# Tuning a minibinder for a DUF4835 domain-containing protein

The target was a DUF4835 domain-containing protein from Flavobacteriales.

Target sequence: MHKIFLITLLFVFGKFVSAQELQATVVVNAERMTDVNPQIFKNLQTKVNELLNNTNWTNEKYLPQEKIECNFFFNVSEFNMNTNVVVATLQVQASRPVYNSTYSSPLININDNHVSFKFLEFEQLIYDQNSFTSNLVSLVAFYANIIIGLDKDSYSELSGTKYLTTASNIMTLAQTSGYKGWSQNEGNNNNRYFLISDLNSNTYLPYRKAIYEYHYKGLDVMNEDLKKGKEEIFNAIKTLSALQNIRPNALLTRMFFDAKTDEIVSIFTGGPEMNNAELLTILNRISPLNSTKWNTIK

Starting binder: MSKKFARLKVLEAEGNLFVVFVENGEAEIIKKLSFEDETLEELEAEVRALHKEYGEEYGDFDEEELEELLEKVKKFYEKYKNS

Modelled complex:
């Protein structure tokens, strides 16, 4: 059977689903859980999908093409059938479409390496912005607000502050839960506490400015003026490089390149000639772990 | 215009690459690509085969989408080879 009305069905179903801001794909990989009924992990995937896609995270109306495409990938390593505690890694990815292009640029690629939460097979996931309800809901809502905040920053400088503040409030409410990742004194300088504290800090404003410059001034201009777009992306990288003098190896600098390294290589390989010597010097200074990739830029 | 009712995605997670089928917002892992024992050409052939199979059943997969999937596979393969 041909799906000849797919576009029409998508349009109709999009309106009936009532999803507002996110178009999230949730994947639960439980391949290591060979002795557990896989239905609980299918239920987990469905319930997180419903929470992300059906919650009104903002009071704004989004057209279907304005929804933020994102992925939440849970890789389950442990499940305790007596306590219903899941131990996993969570990878959160989001993309931002480029003006006058079919290409979507990677905005976010975050790895949260040690998440744990209790999940009951038929549990309903209820988000309450004023209280802690479960660590799973807190984790999902935390990253949903970061996605929305950084997406807004990418269109208008510092416009995502409200949502980054909301994510900080979620972190604060979750601190008393006993779950790891929400507190300063855990011996991990890269946990959710530091992620959202840095995002809300004036010290790290160069990161948020770089996101805006990279997308709005850079990528969105490239179809009209490729050279100008490349110049603005180089300027965004210089804006970000200010963090290296203040905070070497900053979490947000790493997060920027976790999302954008391969794209940057593609942008500056070929096309109009740029000052690649200066670009490479900066990239190798602020993101040295990617030096093999940077050195392919010729 | 890329908001399709059914599609394939290639997702990188935890050092692995997954082919995921998405229909009506629900996802299914249909393949974990093995970089240890396969060449890039073999991996590309697997993705082409899945794209053809699912495209024939669901009727609207195009060559631009296939090219995007293959580019992600190639980039990840090069990353794996250099690690």
């Amino acid at each position: 059977m041909h799906k000849i009305f797919l576009i029409t069905l998508l349009f109709v179903f999009g309106k009936f689903v009532s999803a507002q801001e996110l178009q999230a794909t949730v994947v639960v990989n439980a391949e290591r859980m060979t002795d557990v009924n896989p239905q609980i992990f299918k239920n987990l995937q469905t319930k997180v999908n419903e929470l992300l896609n059906n919650t009104n995270w903002t009071n704004e109306k989004y057209l279907p093409q304005e929804k933020i495409e994102c992925n939440f990938f849970f890789n389950v390593s442990e499940f305790n059938m007596n306590t219903n505690v899941v131990v996993a890694t969570l990878q959160v990815q989001a993309s931002r479409p480029v003006y006058n292009s079919t290409y979507s640029s990677p905005l976010i690629n975050i790895n949260d390496n040690h998440v744990s939460f209790k999940f009951l097979e038929f549990e309903q996931l209820i988000y309450d912005q004023n209280s802690f309800t479960s660590n799973l809901v807190s984790l999902v809502a935390f990253y949903a607000n970061i996605i929305i905040g950084l997406d807004k920053d990418s269109y208008s400088e510092l416009s995502g502050t409200k949502y980054l503040t909301t994510a900080s409030n979620i972190m604060t409410l979750a601190q008393t839960s006993g779950y790891k990742g929400w507190s300063q004194n855990e011996g991990n300088n890269n946990n959710r506490y530091f992620l959202i504290s840095d995002l809300n800090s004036n010290t790290y404003l160069p990161y948020r400015k770089a996101i805006y410059e990279y997308h709005y001034k850079g990528l969105d201009v490239m179809n009209e003026d490729l050279k100008k777009g490349k110049e603005e992306i180089f300027n965004a990288i210089k804006t970000l490089s200010a963090l290296q003098n203040i905070r070497p190896n900053a979490l947000l600098t790493r997060m920027f390149f976790d999302a954008k390294t391969d794209e940057i290589v593609s942008i500056f390989t070929g096309g109009p000639e740029m000052n690649n010597a200066e670009l490479l010097t900066i990239l190798n200074r602020i993101s040295p772990l990617n030096s093999t990739k940077w050195n392919t830029i010729k | 215009m890329s908001k399709k009712f059914a599609r394939l995605k290639v997702l990188e997670a935890e050092g692995n690459l997954f082919v995921v089928f998405v229909e009506n917002g629900e996802a299914e892992i249909i393949k974990k690509l093995s970089f240890e024992d396969e060449t890039l050409e073999e991996l590309e052939a697997e993705v082409r085969a899945l794209h053809k199979e699912y495209g024939e059943e669901y009727g609207d997969f195009d060559e631009e989408e296939l090219e995007e999937l293959l580019e992600k596979v190639k980039k990840f393969y090069e990353k794996y080879k250099n690690s």

All structures and binding outcomes here were predicted by a model, not measured.

## The binder's strands

Round 1 tried F5→E and E12→K. Binder F5 had no steady target contact, while E12, in the first strand, made a backbone hydrogen bond to target Q93. Predicted affinity decreased, and the starting design remained the incumbent. K12 only grazed target Q91, and the backbone bonds from binder positions 12 and 14 disappeared, suggesting a loosened strand.

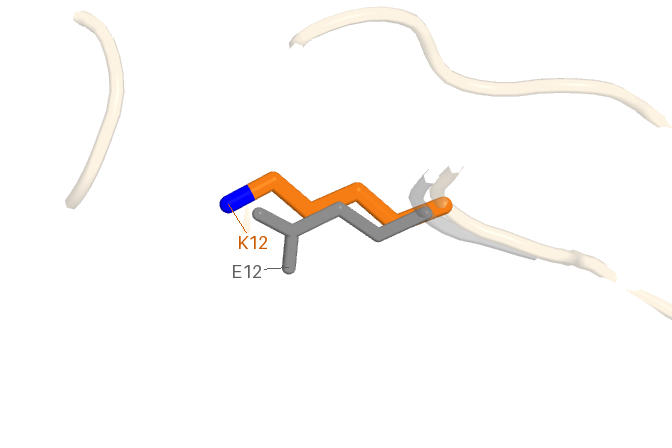
E12→K, with the old side chain gray and the new one orange; target residues, blue in other close-ups, are too distant to appear. Each close-up shows one of several predicted models, with close polar atoms joined by dashes; the text follows the consensus of the predictions, so the two can differ.

Round 2 combined F5→Y, A13→W, A27→H and K32→R. Binder A13 rested against target F73, A27 made a backbone hydrogen bond to target Q45, and K32 formed a salt bridge with target E31. The predicted effect was strongly negative, and the model could not place the binder reliably. Crowding where either alanine had been is one possible cause.

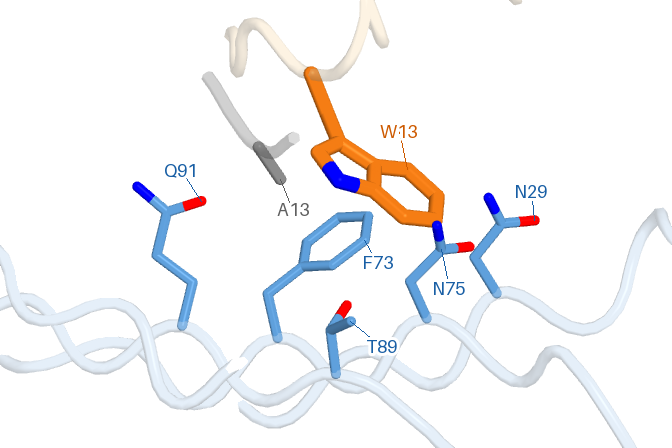
A13→W laid onto the earlier pose, with target N29, F73, N75, T89 and Q91.

Round 3 made R7→L and F18→Y. Binder R7 formed a salt bridge with target E69, and F18, in the second strand, lay against target F73. Predicted affinity increased, making this the incumbent. L7 had no steady contact, Y18 kept the aromatic packing, and binder K9 now leaned on target T25. The salt bridge appeared dispensable, though neither mutation can be credited alone.

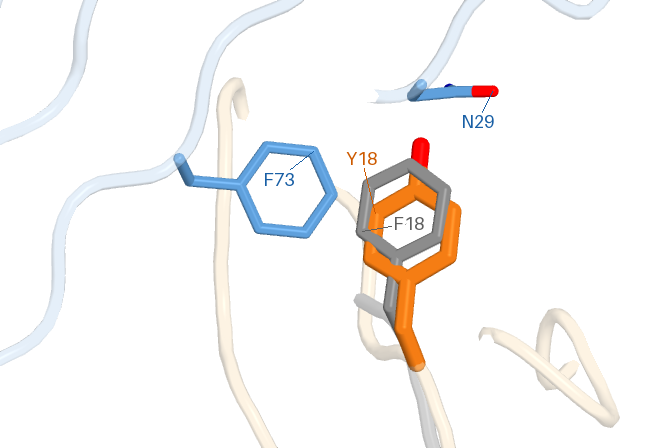
F18→Y beside target N29 and F73.

Round 4 brought E14→N, E26→W, A27→W and Y58→D. Binder E14 hydrogen-bonded to target N75 and T89, E26 to target T46, and A27 to target Q45; Y58 had no steady contact. The predicted effect was negative. The binder adopted a different pose, with W27 against target N29, F73 and N75, and W26 around target N109 to N111. The large rings may have favored another arrangement at the original's expense.

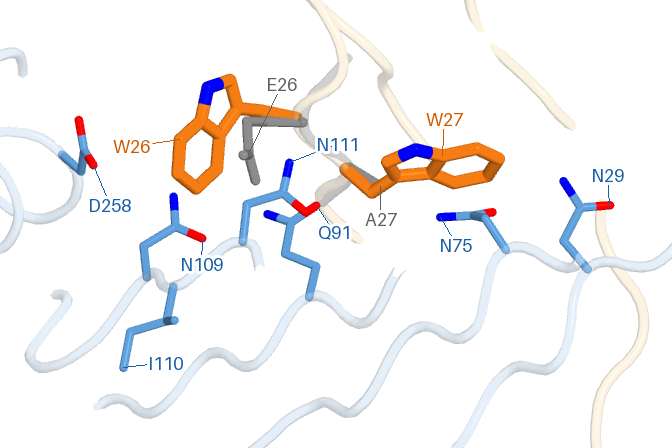
A27→W and E26→W, with the old binder laid onto the new pose, among target N29, N75, Q91, N109, I110, N111 and D258.

Round 5 paired E12→S with Y18→W, changing the residues that bonded to target Q93 and touched target F73, respectively. Predicted affinity fell. W18 reached target N29 as well as F73, but S12 lacked the backbone bond and binder E14 lost its hydrogen bond to target N75. As in round 1, replacing E12 may have unsettled the end of the first strand.

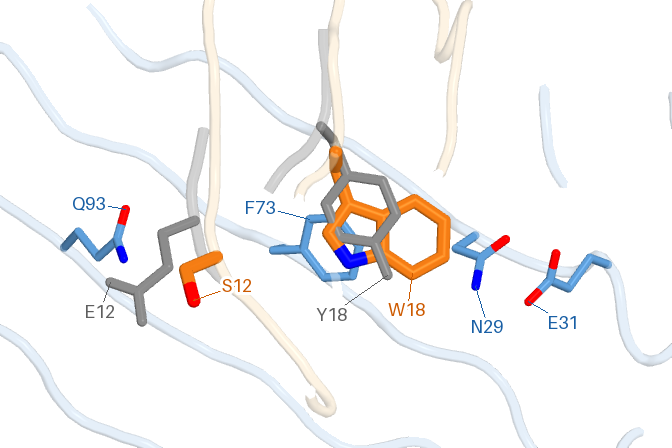
Y18→W and E12→S with target N29, E31, F73 and Q93.

## The sheet's center and the second helix

Round 6 introduced V20→W, V22→Y, E57→V and K79→H. Binder V20 sat against target V27, V22 brushed target T25, and K79 lightly touched target D262 and K293; E57 had no steady partner. Predicted affinity dropped sharply, and no dependable pose emerged. Two large aromatics in place of valines may have held the protein surfaces apart.

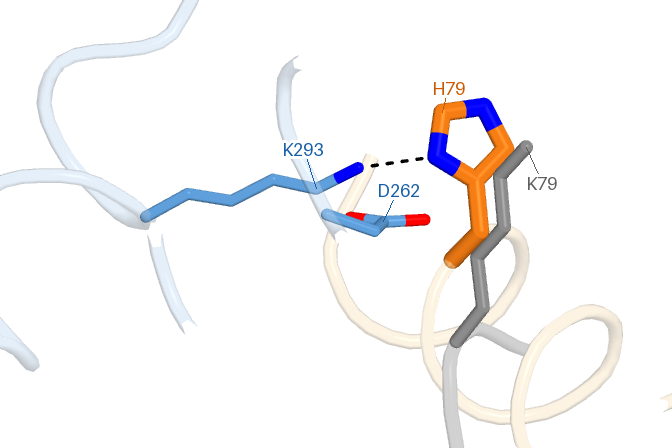
K79→H near target D262 and K293.

Round 7 tested L11→F and E68→K. Binder L11, in the first strand, touched target N71, while E68, in the second helix, had no steady contact. The predicted effect was strongly positive, and both mutations entered the incumbent.

F11 spanned target V27, N71 and F73, and K68 hydrogen-bonded to the backbone of target T102. Binder Y18 gained a hydrogen bond to target N29, E12's backbone bond moved to target Q91, and E14 traded its bond to target T89 for a salt bridge with target R32. The ring probably covered the hydrophobic patch more fully while the lysine anchored the helix, but their contributions were not separated.

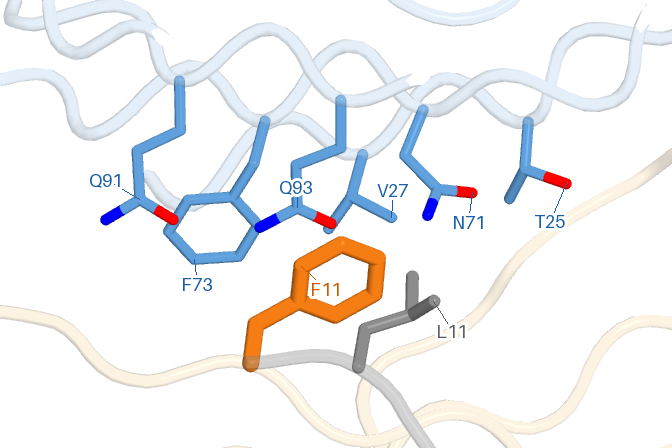
L11→F among target T25, V27, N71, F73, Q91 and Q93.

## The third strand and its neighbors

Round 8 made E14→Y and A27→Y. Binder E14 engaged target R32 and N75, and A27 held its backbone bond to target Q45. A large decrease in predicted affinity followed. The pose changed, taking Y14 to target V26 and N49, and Y27 to target N29, F73 and N75. Tryptophan at 27 had landed there too, suggesting that a big ring did not fit the original site.

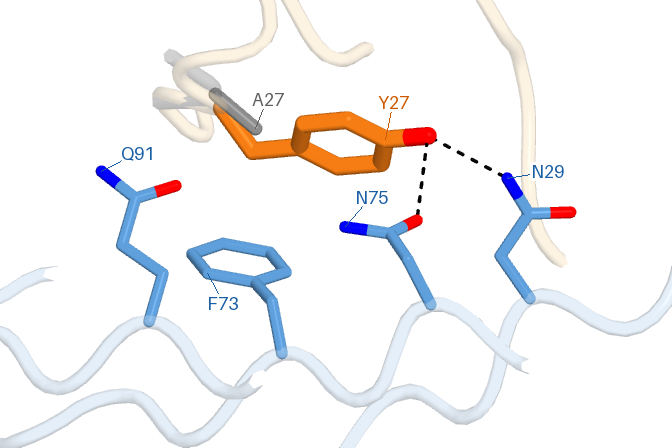
A27→Y, with the old binder laid onto the new pose, beside target N29, F73, N75 and Q91.

Round 9 combined F11→I, Y18→N, I29→N and K68→G. Between them, binder F11, Y18 and I29 covered target V27, N29, E31, N71 and F73, while K68 reached target T102. The predicted effect was strongly negative, leaving the binder's position uncertain. Removing so much nonpolar surface likely dismantled the interface's center, and glycine may have weakened the helix.

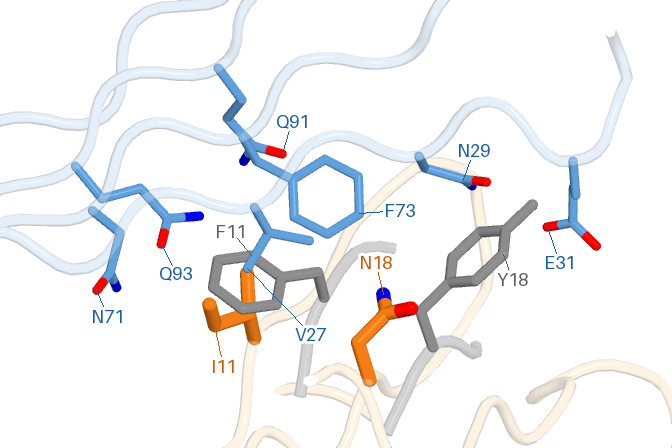
F11→I and Y18→N with target V27, N29, E31, N71, F73, Q91 and Q93.

Round 10 paired F11→L, at the contact with target V27, N71 and F73, with A27→E, beside target Q45. Predicted affinity decreased steeply, and the model found no convincing placement. Earlier designs had docked with leucine at 11, so the glutamate was the likelier reason the pose was lost.

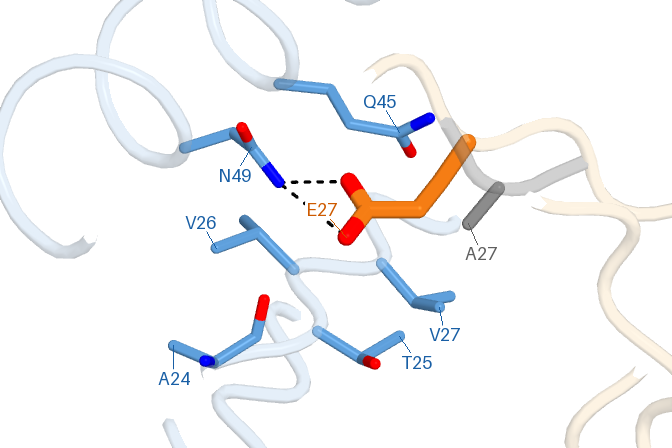
A27→E near target A24, T25, V26, V27, Q45 and N49.

Round 11 tried K9→R and A27→D. Binder K9 hydrogen-bonded to target T25 and N71, and A27 to target Q45. Here the predicted effect was strongly negative, with no reliable pose. Even aspartate may have been too large or too polar where the backbone approached the target so closely, although the arginine could have contributed.

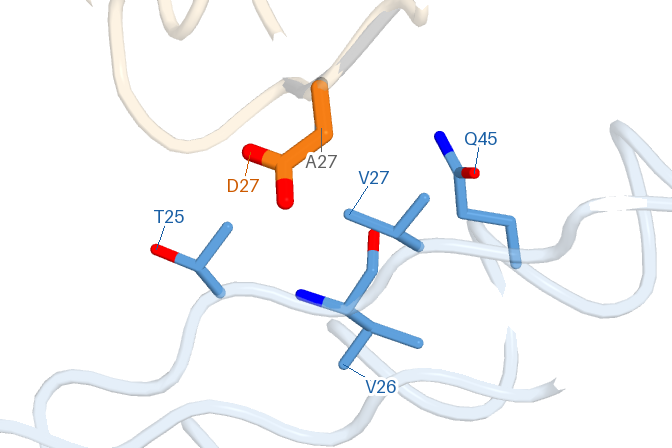
A27→D laid onto the earlier pose, with target T25, V26, V27 and Q45.

## The first strand and its loop

Round 12 introduced E14→V and E64→A. Binder E14 reached from the loop to target R32 and N75, and E64 hydrogen-bonded from the second helix to target T102. Predicted affinity fell a long way. V14 only skimmed target N75, and A64 had no steady contact. Neither side chain can form hydrogen bonds or salt bridges, which plausibly explains the loss.

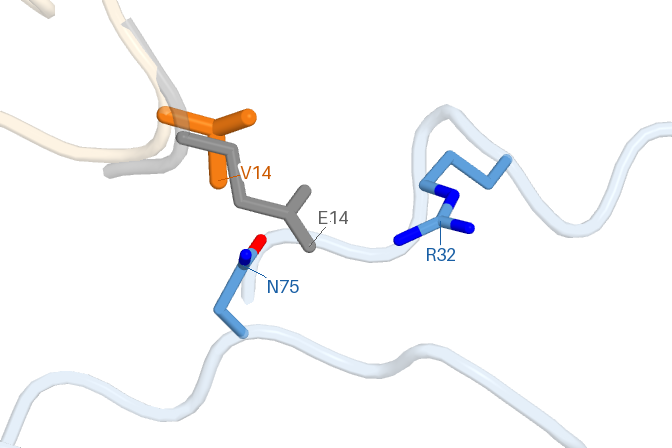
E14→V beside target R32 and N75.

Round 13 made A13→P and K32→R. Binder A13 lightly touched target F73, N75 and Q91, while K32 paired with target E31. The result was a large drop in predicted affinity. P13 pressed against target F73 and the arginine kept the salt bridge, but binder E12, G25 and E64 lost hydrogen bonds to target Q91, N49 and T102, respectively. Proline's constrained backbone may have distorted the strand.

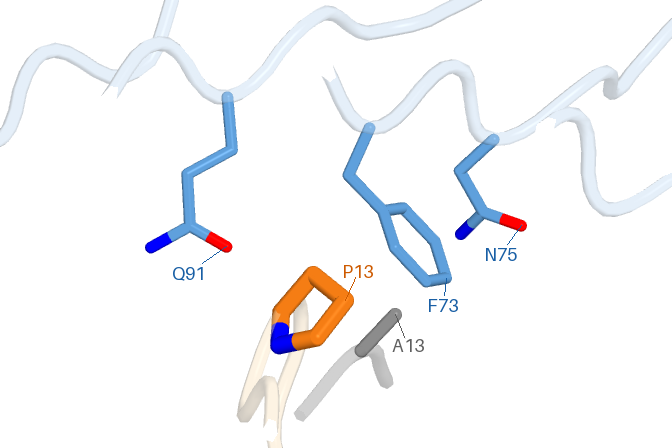
A13→P with target F73, N75 and Q91.

Round 14 combined K9→R, F11→L, E14→F and E64→D. Binder K9 bonded to target T25 and N71, F11 covered the patch around target F73, E14 engaged target R32 and N75, and E64 reached target T102. The predicted effect was strongly negative. In a shifted pose, R9 kept the lysine's hydrogen bonds and F14 packed broadly, including on target F73 and T89. However, L11 touched only target N71, and the shorter D64 lost its contact. The new packing apparently could not replace the lost interactions.

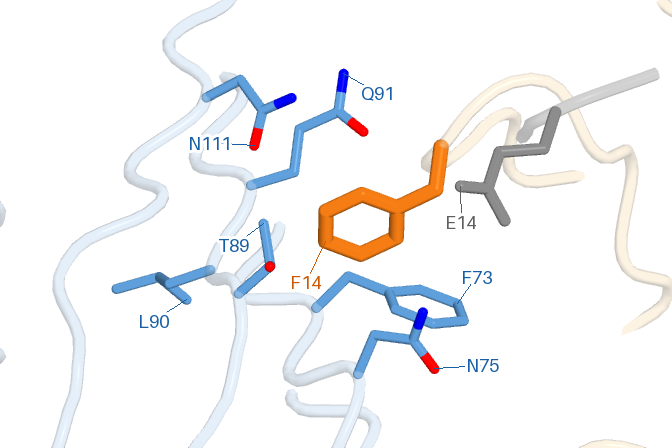
E14→F, with the old binder laid onto the new pose, among target F73, N75, T89, L90, Q91 and N111.

Round 15 brought A13→F, E23→K, K72→Q and N82→S. Binder A13 grazed target F73, N75 and Q91; the others had no steady contacts. Predicted affinity increased, and all four mutations were kept. F13 settled against target N75, while binder E14 lost its hydrogen bond there but retained its salt bridge. As the only new residue in steady contact, F13 is a plausible contributor, though it was never tested alone.

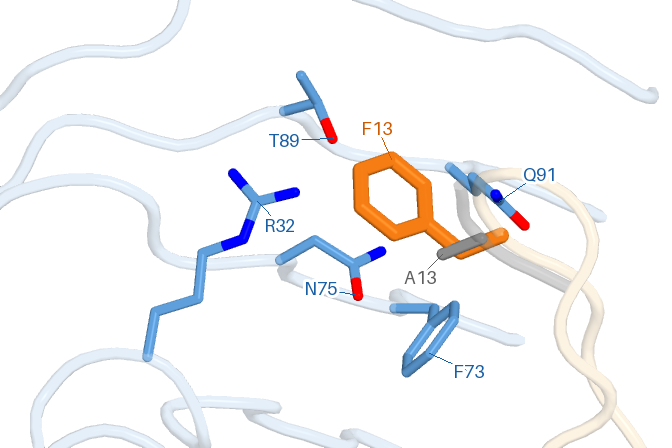
A13→F among target R32, F73, N75, T89 and Q91.

## What this target wants

The best design came from round 15, with predicted affinity far above the start. It carried R7→L, L11→F, A13→F, F18→Y, E23→K, E68→K, K72→Q and N82→S.

Final binder: MSKKFALLKVFEFEGNLYVVFVKNGEAEIIKKLSFEDETLEELEAEVRALHKEYGEEYGDFDEEELEKLLEQVKKFYEKYKSS

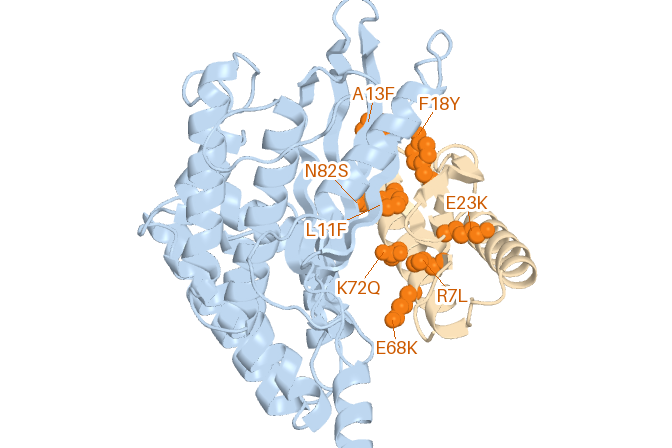
The final complex, with the target pale blue, the binder pale orange and the changed side chains as orange spheres.

The predictions favor covering target V27 and F73 with an aromatic center: phenylalanine at binder position 11 and tyrosine at 18, which also hydrogen-bonded to target N29 and E31. Aliphatic V20 and I29 completed the binder's packing, and phenylalanine fitted at 13.

Around that center, they favor polar binder residues: K9 for target T25, E69 and N71; E14 for target R32; K32 for target E31; and E64 and K68 for target T102. They also favor preserving the backbone hydrogen bonds of binder E12, G25 and A27.

Above all, the predictions argue for keeping binder position 27 small, since every variant that replaced its alanine fared worse. They also discourage proline at 13, large rings at 20 and 22, and replacing the glutamates at 12 or 14. Because mutations always came in groups, these preferences are inferences, firmest where the pattern repeated.